Interviewer: This site mixes greasy leucine and proline side chains with loops whose backbone is polar, so a binder has to accommodate both. It belongs to an excisionase-family DNA-binding protein from Actinomycetes, and the binder is a nanobody, numbered sequentially along its chain.

Target: MDVPDLPTVLDLPAAATLLGIGRTKAYELVRDDAWPTPIIRLGKLIKVPTRPLLDLLEGRVGPAA

Starting nanobody: QWQLVESGGGLVQAGGSLRLSCTASGFTGRIVREGWYRQTAGNEREWVAFIIPGIVTRYADSVKGRFTISRDNAKNTVYLQMNSLKPEDTAVYYCATLTLRSVGSGDEGYYWGQGTPVTVSS

Backbone model:
């Protein structure tokens, strides 16, 4: 499934919204090295690639599914 | 190398319960998603539930309210508690894991167990 209206990378608050968690929880996960997808650190900025995050949330993943 | 081992399947009467387990042994990477799938003869595998530890659980509509997924981080084990079982739940149940290094690899990033059969009789 395409992601027609999301940018290629997200800031952390937007990624948190997509996961259905609060901003505080999102920053805790990053701080504790527990965020569930790759992240990009650019100085103080945290960027979250969109595609891996959406793939994490899809329920139909699997061989021949 | 590491492996996924399912257990807990068997024969149960309708209305009964089973608890499936999936343990990752020898695993050295960080697991970011674990799920359960099931397959009946002649059909494609059907997604049942997944857990993203510490973040979210999700269920297929056909099992909501009857099945519960959970994880014991100390044992590196995920469970599927199946209650109010119906004959339609009869299938081979597979666990599947996705690691941080494999996120974004599509279907090729998932690691699968060999399956545990569940039979629900009338």
């Amino acid at each position: 499934m395409d992601v027609p209206d999301l940018p290629t990378v997200l800031d952390l608050p937007a990624a948190a919204t997509l996961l259905g968690i609060g901003r505080t929880k999102a920053y805790e996960l990053v701080r504790d090295d527990a965020w569930p997808t790759p992240i990009i650190r650019l100085g103080k900025l945290i960027k979250v690639p969109t595609r891996p995050l959406l793939d994490l949330l899809e329920g139909r993943v699997g061989p021949a599914a | 190398q590491w492996q996924l081992v399912e257990s807990g399947g068997g024969l149960v009467q309708a209305g009964g319960s089973l608890r499936l387990s999936c343990t990752a042994s020898g695993f050295t990477g960080r697991i970011v998603r674990e799920g359960w799938y099931r397959q009946t003869a002649g059909n494609e595998r059907e997604w049942v539930a997944f857990i993203i530890p510490g973040i979210v659980t999700r269920y297929a509509d056909s099992v909501k309210g009857r099945f519960t997924i959970s994880r014991d981080n100390a044992k590196n084990t995920v469970y599927l508690q199946m209650n109010s079982l119906k004959p339609e739940d009869t299938a081979v149940y597979y666990c599947a894991t996705l690691t941080l290094r494999s996120v974004g690899s599509g279907d090729e990033g998932y690691y699968w167990g060999q399956g545990t059969p569940v039979t629900v009789s009338s």

Designer: Every structure and outcome here comes from computation rather than measurement. Each mutant is compared with the parent sequence, the best design up to that point.

Interviewer: What does R33N do in the binder's CDR1?

Designer: R33 hydrogen-bonds to the backbone of target L56 and E58 and rests against L56. Predicted affinity falls. No reliable pose emerges, but asparagine is probably too short to make those bonds.

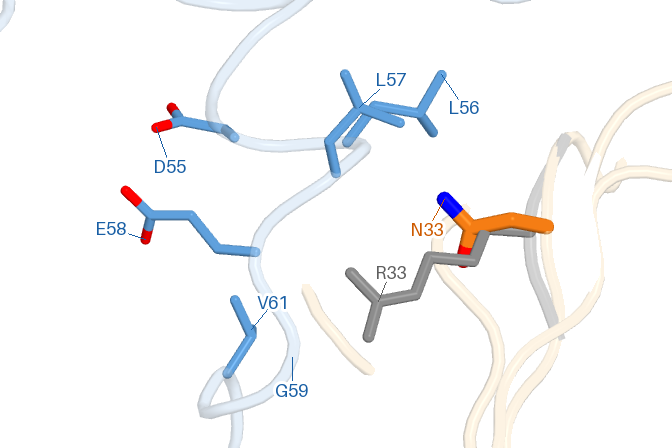
R33N overlaid on the parent pose, with the old side chain gray, the new one orange and target residues, including L56 and E58, blue. Here and below, any dashes link polar atoms that lie close in one sampled model; the description keeps to bonds found in a majority of the models.

Interviewer: And I52E, in CDR2?

Designer: I52 sits against target P36 and L56. The modelled interaction gets weaker. Glutamate's placement is uncertain, though burying a charge on that nonpolar patch is likely costly.

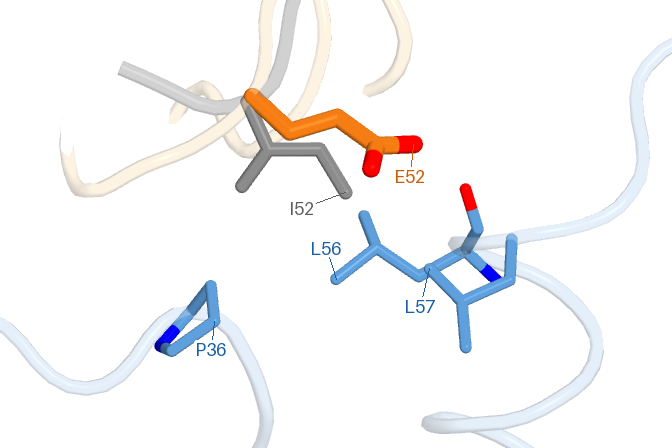
I52E overlaid on the parent pose, beside target P36, L56 and L57.

Interviewer: What about S102N, in CDR3?

Designer: S102 has no lasting contact with the target. The edit is computed to be favorable and joins the parent sequence. Asparagine finds no steady partner either, and binder F50 loses its contact with target G59, so the contacts don't explain the gain.

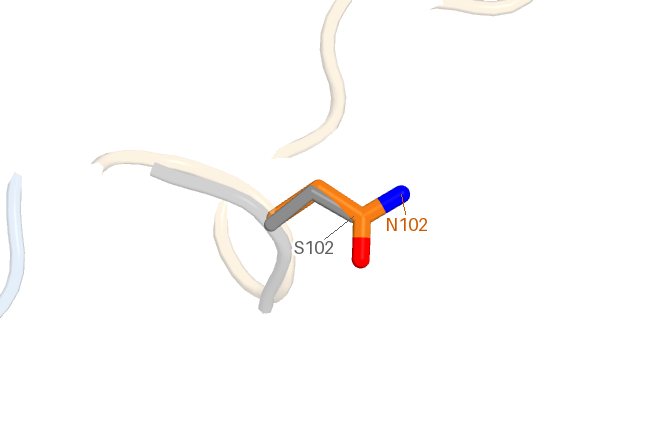
S102N, with no target residue near enough to draw.

Interviewer: How does I52Y fare?

Designer: It replaces the isoleucine lying on target P36 and L56, and predicted affinity falls sharply. There is no dependable pose. Taken with glutamate, this suggests the spot suits a compact, nonpolar side chain.

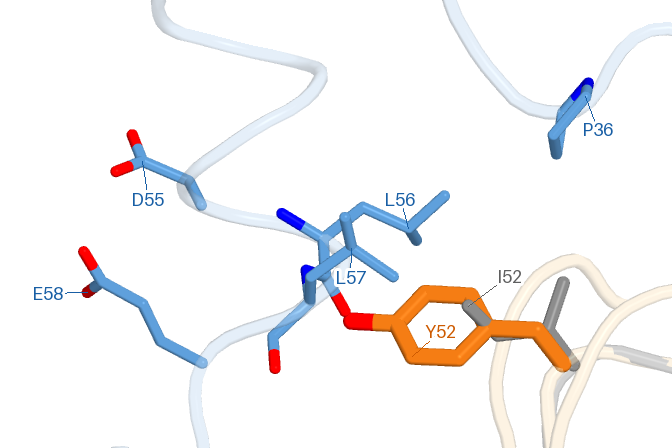
I52Y overlaid on the parent pose, near target P36, L56 and L57.

Interviewer: And V103S, in CDR3?

Designer: V103 touches target T37, P38 and P52. The edit is computed to be unfavorable. The geometry is unresolved, but this parent may depend on valine's nonpolar contact with the prolines.

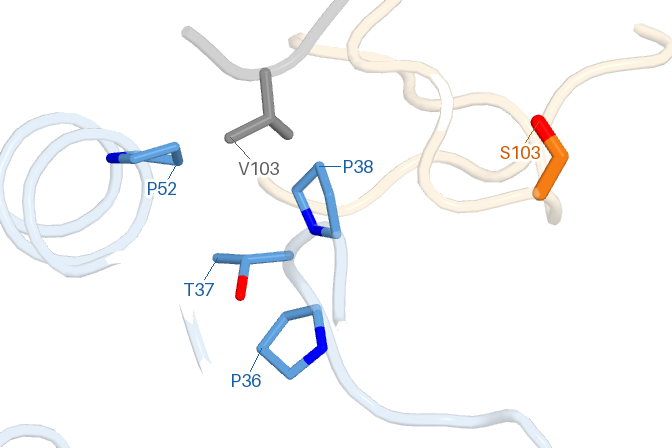
V103S overlaid on the parent pose, with target T37, P38 and P52.

Interviewer: What happens with V32W, in CDR1?

Designer: V32 leans on target P36. The modelled interaction gets much weaker. Tryptophan cannot be placed with confidence, and its double ring is probably too big for the space.

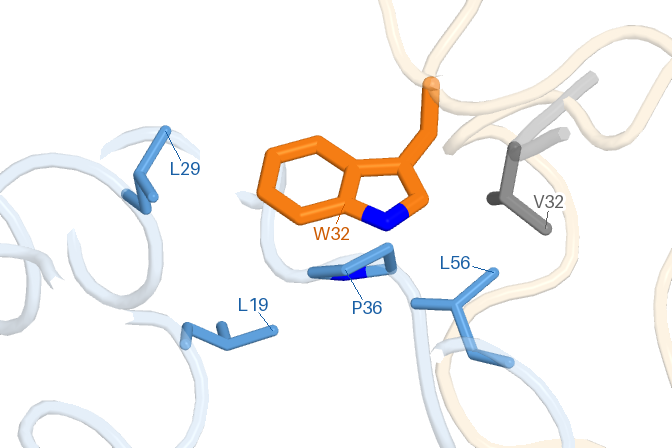
V32W among target L19, L29, P36 and L56.

Interviewer: What about V103A?

Designer: Again the valine on target T37, P38 and P52 is removed, and this is predicted to be very damaging. No clear pose results. Since alanine is nonpolar, lost bulk seems a better explanation than added polarity for both substitutions in this parent.

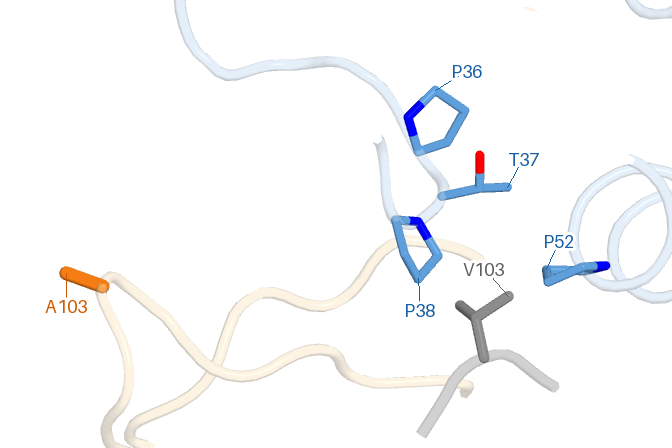
V103A overlaid on the parent pose, near target T37, P38 and P52.

Interviewer: And R33N, now that the binder carries N102?

Designer: R33 still bonds to the backbone of target L56 and E58. Predicted affinity falls steeply. The pose is again uncertain, and lost reach remains a likely cause, perhaps along with lost charge.

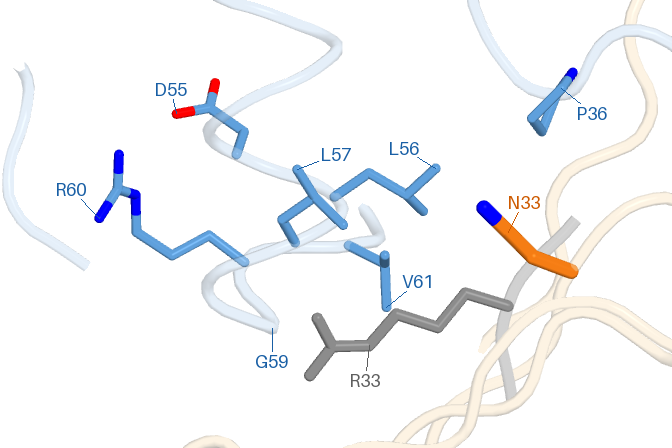
R33N beside target L56, G59 and R60.

Interviewer: What does R58L do in CDR2?

Designer: R58 only grazes target L57. The edit is computed to be strongly unfavorable. It leaves no trustworthy pose, and so faint a contact doesn't account for so large a loss.

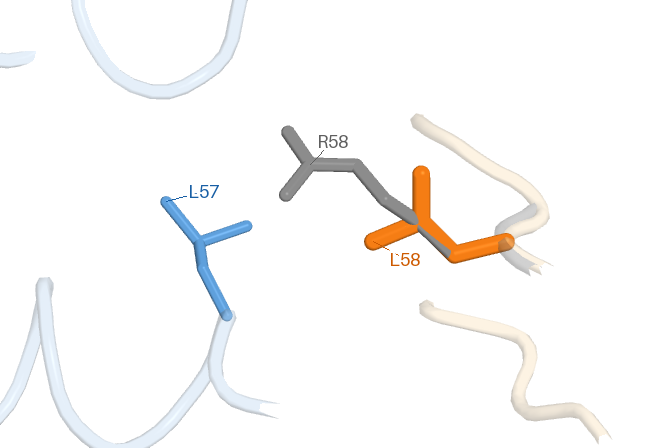
R58L overlaid on the parent pose, next to target L57.

Interviewer: And P53I, in the same loop?

Designer: P53 has no steady partner on the target. Predicted affinity rises greatly, and the edit is carried forward. I53 settles against target L29 and P36, taking over from binder I55, which also gives up target L19 to binder I52 and V56. The branched side chain probably covers this hydrophobic patch better, and removing proline may let the loop adjust.

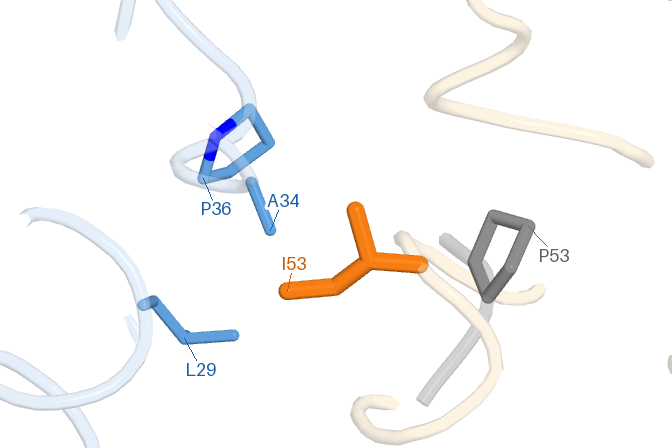
P53I with target L29, A34 and P36.

Interviewer: What does V103S do in this background?

Designer: Here V103 touches target P38 and P52. The edit is predicted to be tolerated, with little change, so the parent sequence stays. Serine just brushes target D33. Binder R33 moves a backbone bond from target E58 to R60, binder R33 and F50 replace W47 against target G59, and binder D107 leaves target G62. Perhaps the valine matters less once I53 anchors CDR2.

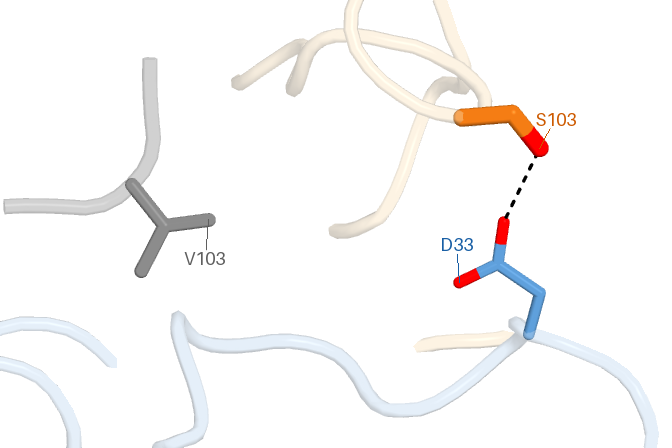
V103S near target D33, with the parent overlaid on the new pose.

Interviewer: How about G106Y, in CDR3?

Designer: G106 makes no persistent contact. The modelled interaction gets stronger, and this mutant becomes the parent sequence. Tyrosine lies against target P38 and I39, while binder V103 leaves P38. Binder R33 again switches from target E58 to R60, and with F50 replaces W47 at target G59. Similar shifts accompany the neutral V103S, so the ring's added contact is the likelier source of the gain.

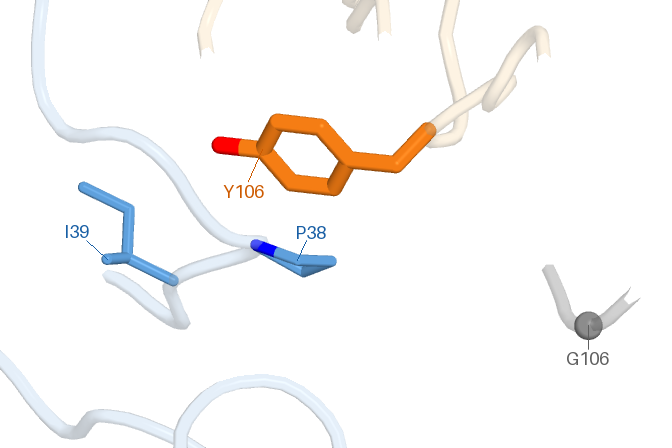
G106Y beside target P38 and I39, with the parent overlaid on the new pose.

Interviewer: What about the reversal, I53P?

Designer: I53 covers target L29 and P36. Predicted affinity falls a long way. Proline makes no stable contact, binder I52 and V56 lose target L19, and binder F50 loses target E58. Binder I55 returns to L29 and P36 but is apparently a poor substitute.

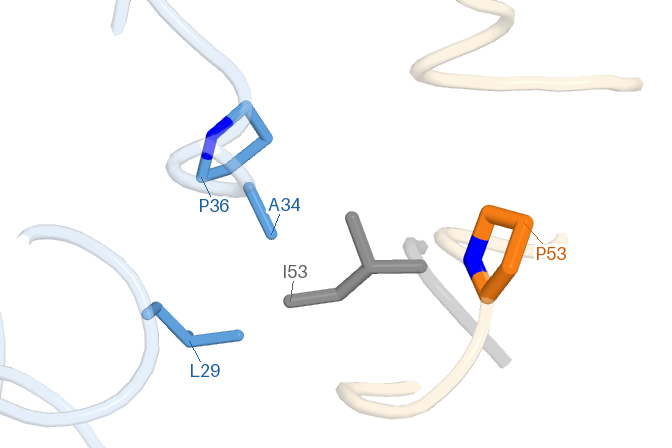
I53P with target L29, A34 and P36.

Interviewer: And V32L?

Designer: V32 rests on target P36. The edit is predicted to be damaging. Leucine keeps that contact, and binder R58 and Y106 gain target L57 and T37, respectively. However, binder R30 loses its bond to the backbone of target W35, and binder L100 comes off T37. As with tryptophan, extra bulk may push neighbors out of place.

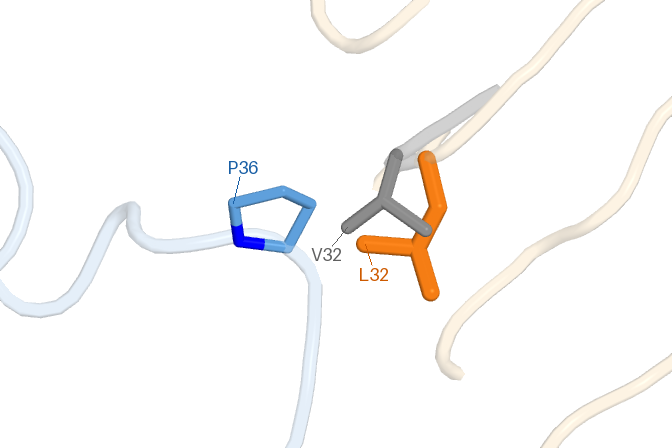
V32L against target P36.

Interviewer: What does R33Y do?

Designer: R33 now bonds to the backbone of target L56 and R60 and touches L56 and G59. The modelled interaction gets far weaker. No convincing pose appears. Like asparagine, tyrosine presumably cannot replace a long, flexible, charged side chain with several hydrogen-bond donors.

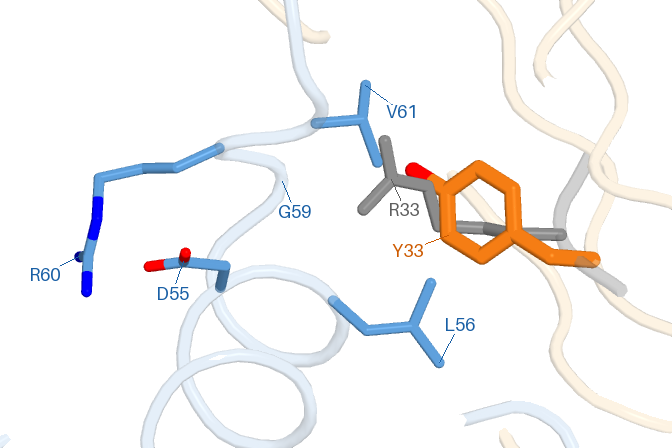
R33Y near target L56, G59 and R60.

Interviewer: And Y106W?

Designer: Y106 lies on target P38 and I39. Predicted affinity is about unchanged, and tyrosine stays. Tryptophan keeps the P38 contact and trades packing against I39 for a hydrogen bond to its backbone, suggesting that either aromatic ring serves.

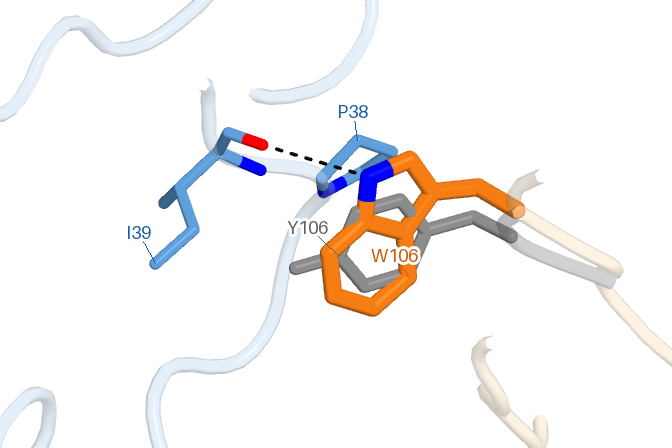
Y106W beside target P38 and I39.

Interviewer: Which design comes out best overall?

Designer: The one carrying P53I+S102N+G106Y. Its predicted affinity is far above the starting design's, and its interface is modelled with confidence.

Final nanobody: QWQLVESGGGLVQAGGSLRLSCTASGFTGRIVREGWYRQTAGNEREWVAFIIIGIVTRYADSVKGRFTISRDNAKNTVYLQMNSLKPEDTAVYYCATLTLRNVGSYDEGYYWGQGTPVTVSS

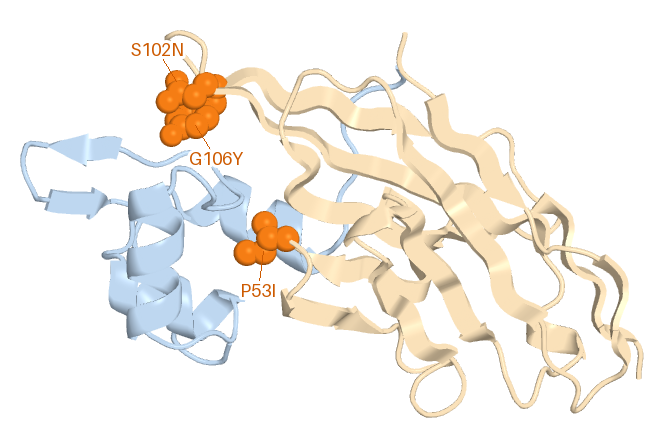
The whole complex, with the target pale blue, the binder pale orange and the side chains of P53I+S102N+G106Y as orange spheres.

Interviewer: So what does this target want from a binder?

Designer: The predictions favor branched, nonpolar side chains over target L19, L29, P36 and L56: isoleucine at binder positions 52 and 53, and valine at 32. They favor arginine at binder 33 to reach the target backbone, which R30 also bonds to, and an aromatic ring at 106 against target P38 and I39. Binder Y37, F50, Y110 and W112 line the target stretch from L57 to G62, though no edit tests them. Binder N102 and R58 are favored for reasons the contacts leave unclear.

On the binder, the predictions argue against extra bulk at 32, charge or a large ring at 52, proline at 53 and replacing R33. Shrinking V103 depends on context: serine is computed to be costly before I53 is present and tolerated afterward.